# Nanobody design against a Methanobacteriaceae PIN domain-containing protein

Target, the PIN domain-containing protein: MIFIDASFIIALVLEKDEFHEKAVKLLSNIMTEDKIITMPMVVETINLIGSCNGGKVGVKIYEYIKDNYTIINYDKLLDESIIHFLKYDGTLSLADSTAVNVMKNQGISEIYSFDSDFDKVDGIIRVH

Starting nanobody (numbered sequentially, not by an antibody scheme): QVQLQESGGGLVQPGGSLRLSCAASGSIGRFNFVGWYRQAPGKQRELVAAILDYDLTVYADSVKGRFTISRDNAKNTVYLQMNSLKPEDTAVYYCTAKEKGEKTLYWGQGTQVTVSS

All structures here are modeled, and every verdict on binding is a prediction from those models rather than a measurement.

## CDR1 and CDR2 against the target's helices

The first variant pairs D53S with Y59I in CDR2, and its predicted affinity is lower than that of the starting design. Binder D53 rests against target Y64 and N68 and hydrogen-bonds to N68. Serine keeps that bond and removes a negative charge near target D67, but gives up the packing. Binder position 59 bonds to target H20 through its backbone, which isoleucine does too. The lost packing may be the cost, though the two substitutions cannot be separated.

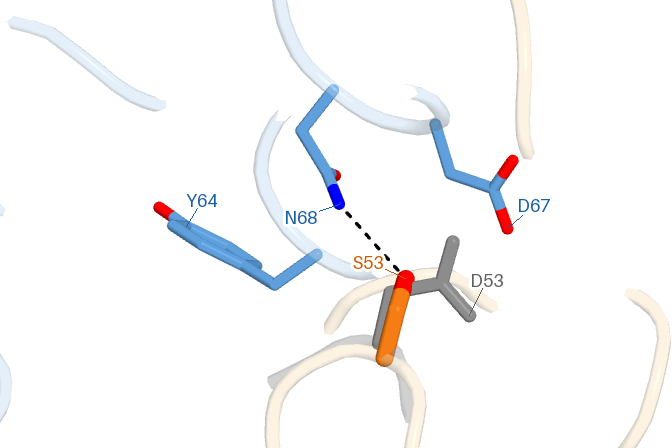
D53S beside target Y64, D67 and N68, with the old side chain in gray, the new one in orange and target residues in blue. Here and below, any dashes link polar atoms that lie close in one sampled model; the text counts only contacts that most of the models share.

L52K, also in CDR2, is predicted to be severely damaging. The binder's leucine lies against target M31 and Y64, and with lysine there the nanobody cannot be placed reliably on the target. A likely reason is that a charged group must shed water to enter this hydrophobic patch and gets little in return.

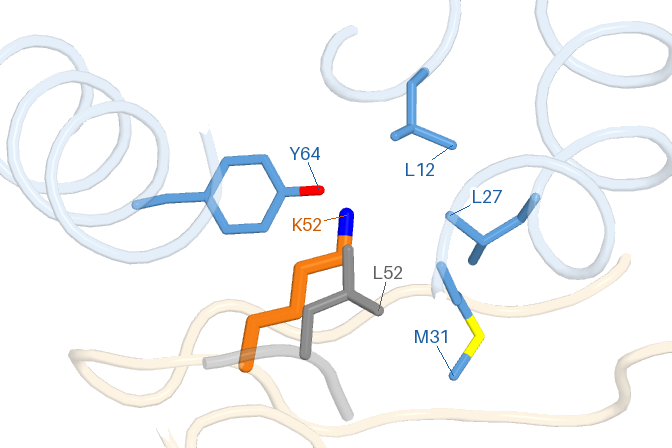
L52K among target L12, L27, M31 and Y64.

In CDR1, F33V leaves predicted affinity about level. The phenylalanine reaches target L27 and M31, whereas the shorter valine meets only M31. Elsewhere, binder K64 gains a salt bridge to target E15. Either the ring's contact with L27 is worth little or the new bridge offsets its loss. The starting design remains the incumbent.

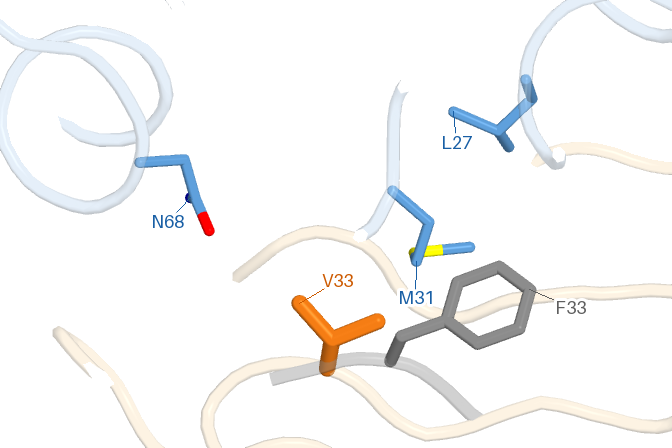
F33V with target L27, M31 and N68.

The L52R variant is far inferior by the score. Leucine's contacts with target M31 and Y64 give way to a model with no dependable binding arrangement. Arginine is long and positively charged like lysine, so the result strengthens the inference that this site needs a compact, nonpolar side chain.

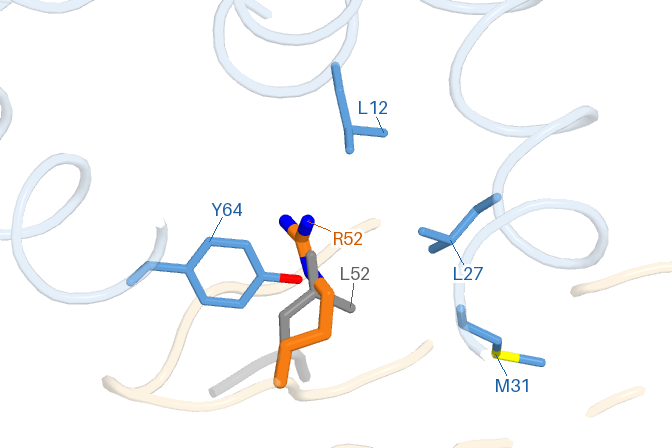
L52R among target L12, L27, M31 and Y64.

F33H is predicted to be tolerated, with no real gain, and is not kept. Like valine, histidine holds on to target M31 and loses L27. Binder Y37 now meets M31 as well, while binder D53 comes away from target Y64. Since both a small aliphatic residue and a polar ring serve, position 33 appears much less demanding than position 52.

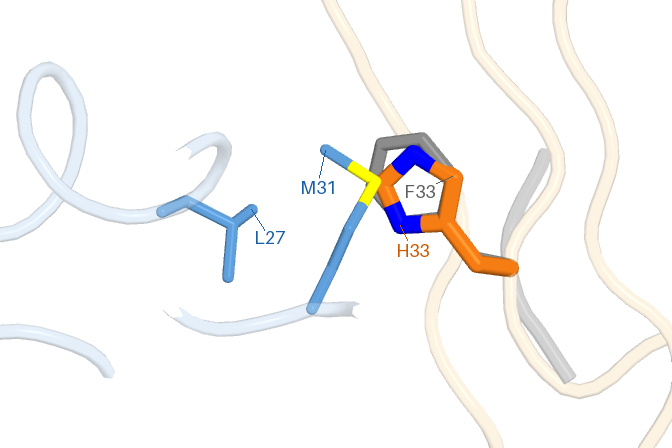
F33H next to target L27 and M31.

N32D, one position earlier in CDR1, is computed to be favorable, and this variant becomes the incumbent. The asparagine hydrogen-bonds to target N68, while the aspartate only grazes target M31 and N68. Giving up a hydrogen bond would not ordinarily help, and the contacts do not explain the gain.

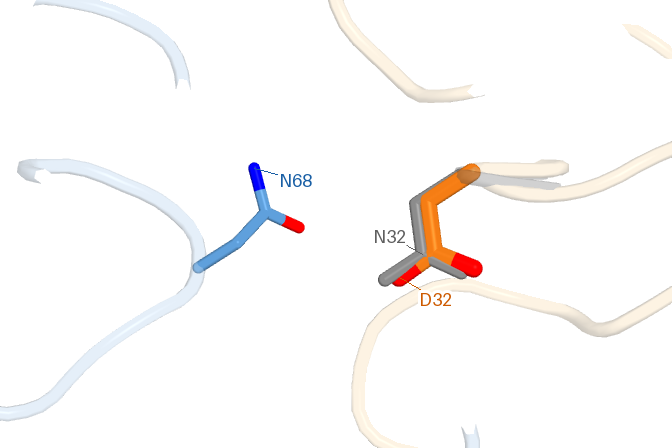
N32D near target N68.

## CDR2 and CDR3 at opposite sides of the site

With L56I in CDR2 and T104V in CDR3, the nanobody is predicted to bind more tightly, and both substitutions join N32D in the incumbent. Isoleucine sits against target I61 and Y64 just as leucine does, and valine, like threonine, only brushes target T32. The β-branched isoleucine may fit the helix surface better, or replacing threonine's hydroxyl with a methyl may suit CDR3. Neither substitution can be credited alone.

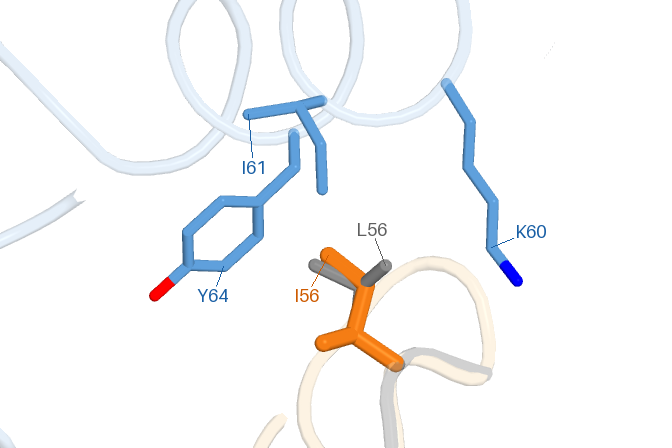
L56I with target K60, I61 and Y64.

K103R in CDR3 is computed to be neutral and is not carried forward. The incumbent's lysine forms a salt bridge with target D34, and arginine preserves it, as one positive side chain often can for another. Binder K100 also picks up a hydrogen bond to target N68, without evident benefit.

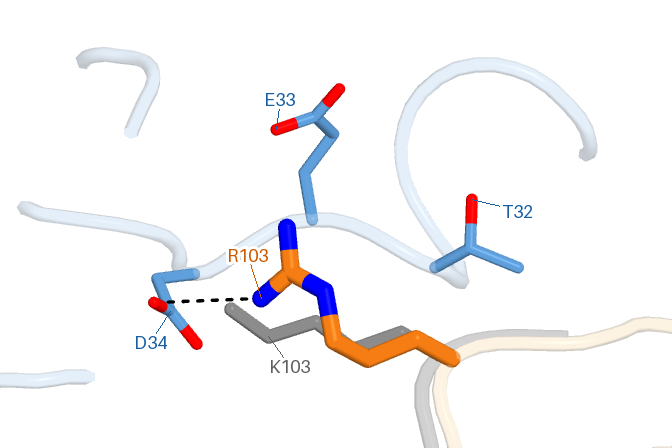
K103R beside target T32, E33 and D34.

## The CDR2 tip along target K60 to N68

Predicted affinity is lower with Y54R. The binder's tyrosine lies across target E63, Y64 and D67 and hydrogen-bonds to D67. Arginine might seem a match for those acidic residues, yet it makes no lasting contact, and neighboring binder D53 loses both its bond and its packing with target N68. New contacts, from binder L52 to target L12 and a salt bridge from binder D55 to target K60, do not make up the difference.

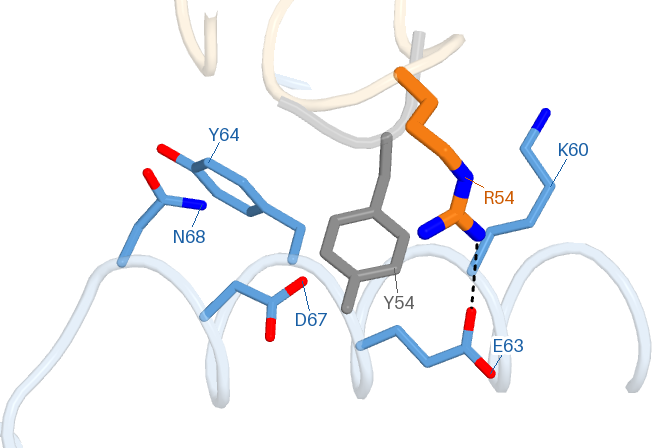
Y54R along target K60, E63, Y64, D67 and N68.

D53Y is computed to be strongly unfavorable. The aspartate's hold on target N68 disappears, and the new tyrosine instead lies on target E63, Y64 and D67 and bonds to D67. That is the surface normally occupied by binder Y54, which loses E63, Y64 and its own bond to D67. The two rings appear to compete for one site, so relieving the charge repulsion at position 53 probably comes at the price of a rearranged loop.

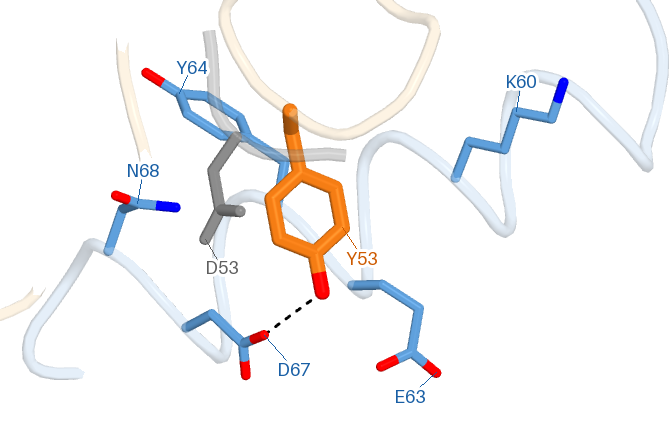
D53Y facing target K60, E63, Y64, D67 and N68.

The D55M variant is predicted to bind much more weakly. Aspartate has only glancing contact with target K60, while methionine settles against it. Binder L52 also gains target L12, and binder K103 gains target T32. However, binder F33, D53 and Y54 lose their packing with target L27, N68 and E63, respectively. Aspartate often stabilizes tight turns, so replacing it may distort the CDR2 tip and shift the wider interface.

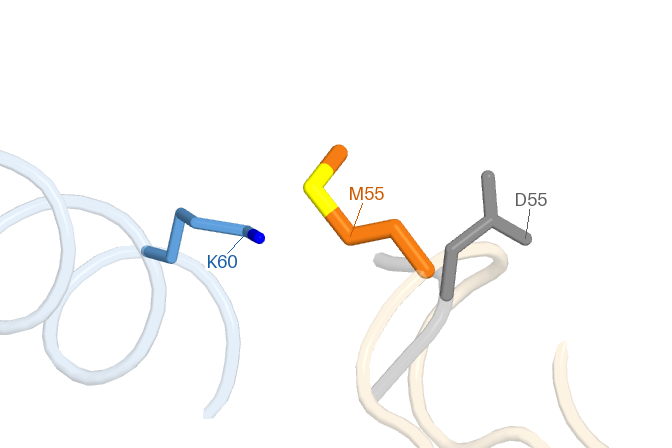
D55M next to target K60.

Y54E is inferior to the incumbent by the score. Glutamate keeps none of the ring's contacts with target E63, Y64 and D67, and binder D53 again lets go of target N68. Binder L105 also leaves target T32, although binder L52 gains target L12 and binder D55 forms a salt bridge with target K60. Repulsion from the acidic helix may contribute, but arginine is unfavorable too, which points to the missing tyrosine as the common cause.

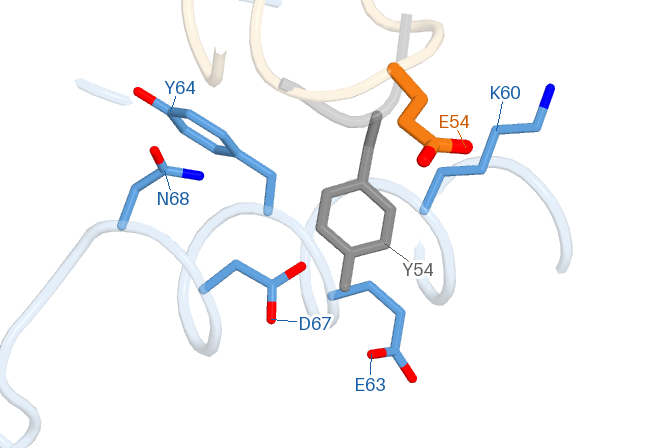
Y54E along target K60, E63, Y64, D67 and N68.

Combining F33M with Y54N is predicted to be damaging. Methionine touches target M31 but not L27, the same pattern as the tolerated substitutions at position 33. Asparagine finds no stable partner in place of the tyrosine's contacts, and binder D53 once more loses target N68. The single substitutions make Y54N the likelier cause, though this variant does not isolate it.

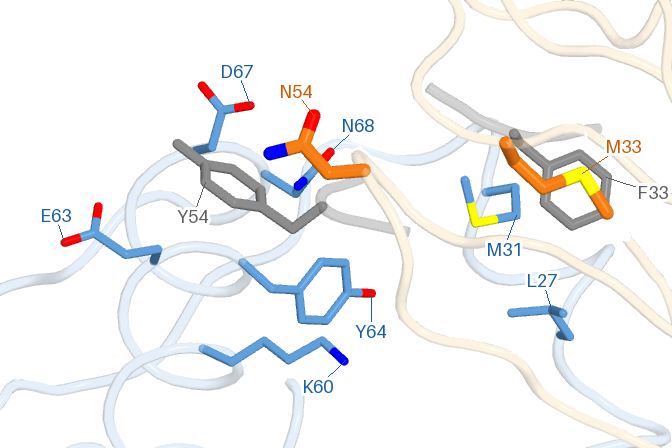
F33M and Y54N with target L27, M31, K60, E63, Y64, D67 and N68.

## CDR3 and the base of CDR2 near target L27 to D34

K103N makes no appreciable difference to predicted affinity, so the lysine stays. Asparagine trades the salt bridge with target D34 for a hydrogen bond to the same residue and adds contact with target T32 and E33. This target loop seems to accept a neutral polar partner as readily as a positive one.

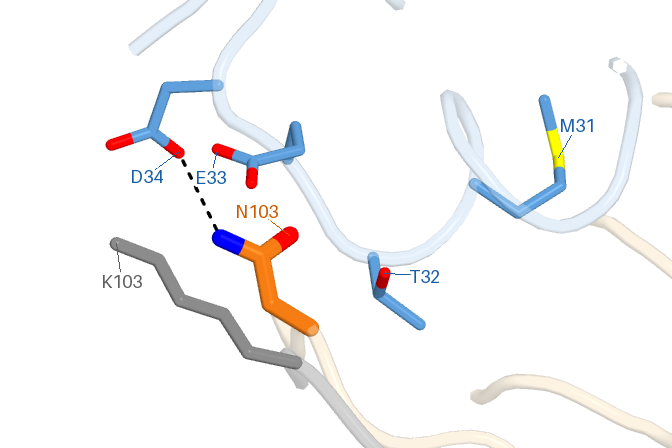
K103N beside target M31, T32, E33 and D34.

At the base of CDR2, A50T is level with the incumbent by the score and is not adopted. Alanine and threonine both just skim target L27, so there seems to be room for the larger side chain but little for it to do. A hydrogen bond from binder K100 to target N68 appears, again without a net gain.

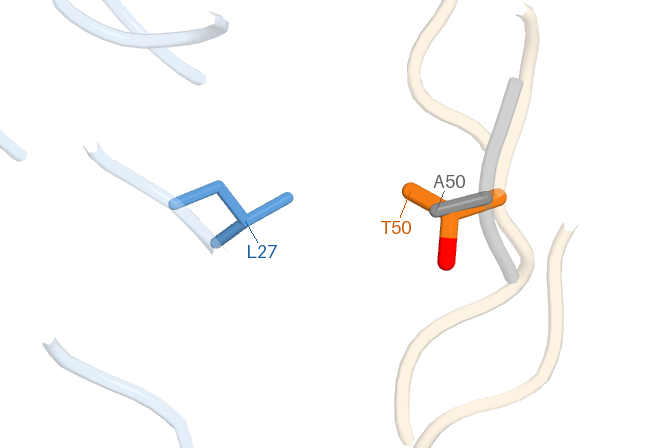
A50T near target L27.

K98Y and V104S, made together in CDR3, are computed to be unfavorable. The lysine leans on target M31, whereas tyrosine moves to target T32, and serine loses the valine's faint contact with T32. Binder L47 and L105 gain target L27 and M31, respectively, but the salt bridge from binder K103 to target D34 breaks. CDR3 may be sitting in a poorer position, and either substitution could be responsible.

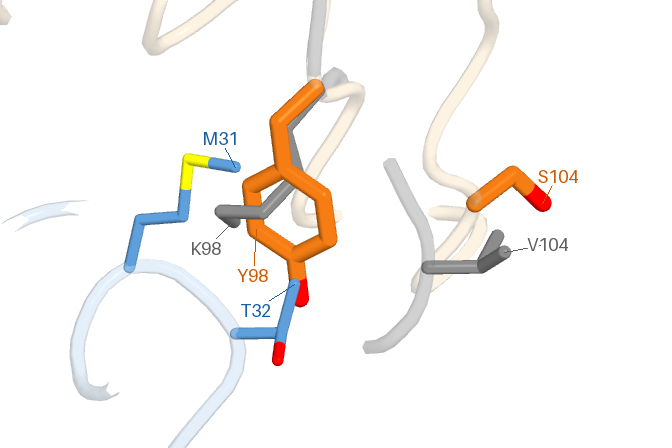
K98Y and V104S with target M31 and T32.

## Around target D67 and N68

The variant carrying D53N and K100T is predicted to bind more weakly. Asparagine removes the like-charge pairing with target D67 and still touches target Y64, but no longer packs against or bonds to target N68. Threonine loses the lysine's slight contact with D67 and N68, while binder I56 gains target K60. The weaker hold on N68 plausibly outweighs any relief of repulsion, though the share of each substitution is unknown.

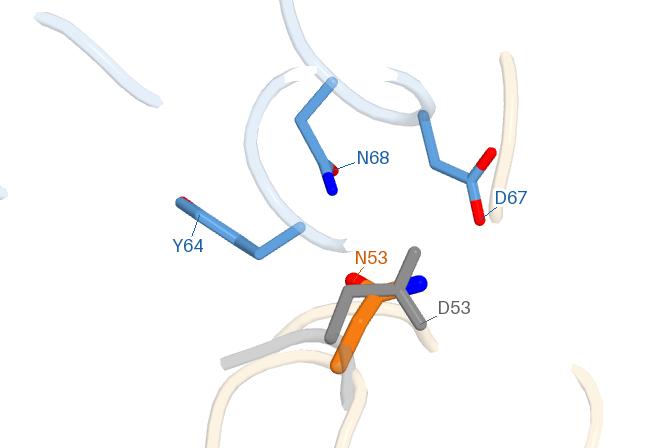
D53N beside target Y64, D67 and N68.

Y54K gives lower predicted affinity. Lysine does not settle on the target surface that tyrosine covers, and binder D53 is again detached from target N68. Binder L52 gains target L12, while binder K64 loses target E15. Positive, negative and neutral replacements all release D53 from N68, suggesting that Y54 both binds the helix and positions its neighbor.

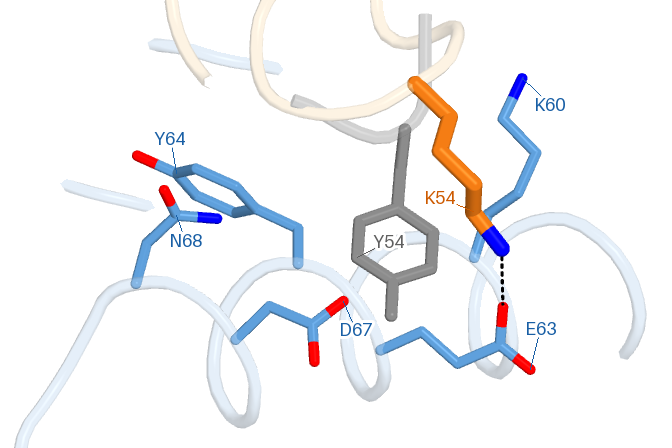
Y54K along target K60, E63, Y64, D67 and N68.

## The whole interface

The best design overall carries N32D, L56I and T104V. It is far superior to the starting nanobody by the score, and its interface is modeled with confidence.

Final sequence: QVQLQESGGGLVQPGGSLRLSCAASGSIGRFDFVGWYRQAPGKQRELVAAILDYDITVYADSVKGRFTISRDNAKNTVYLQMNSLKPEDTAVYYCTAKEKGEKVLYWGQGTQVTVSS

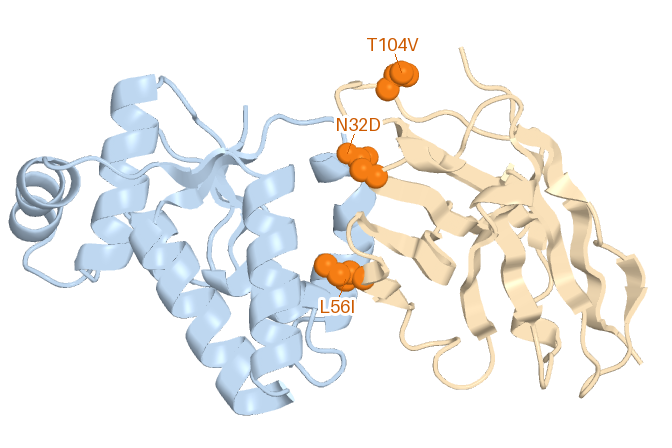
The final complex, with the target in pale blue, the binder in pale orange and the side chains changed by N32D, L56I and T104V as orange spheres.

The predictions favor a binder whose CDR2 covers the target's hydrophobic helical surface with aliphatic side chains. In the final model, binder L52 meets target L27 and Y64, binder I56 meets target I61 and Y64, and binder V58, which is never varied, meets target L12 and V24. At the polar edge of that surface, they favor keeping binder D53, Y54 and D55: an aspartate bonded to target N68, a tyrosine spread along the helix and bonded to target D67, and another aspartate that may shape the turn.

Outside CDR2, the predictions prefer aspartate at binder position 32, for reasons the contacts leave unclear, and support V104 in combination with I56. There is latitude at position 33, where phenylalanine, valine and histidine all reach target M31, and at position 103, where lysine, arginine and asparagine all engage target D34. Position 50, at the base of CDR2, likewise accepts alanine or threonine.

The changes to avoid most, by prediction, are a positive charge at binder position 52, tyrosine at 53 and methionine at 55, followed by charged or small polar replacements for Y54 and the pairing of K98Y with V104S. On this target, preserving the modeled fit of CDR2 appears to matter more than matching the charges of the acidic residues beside it.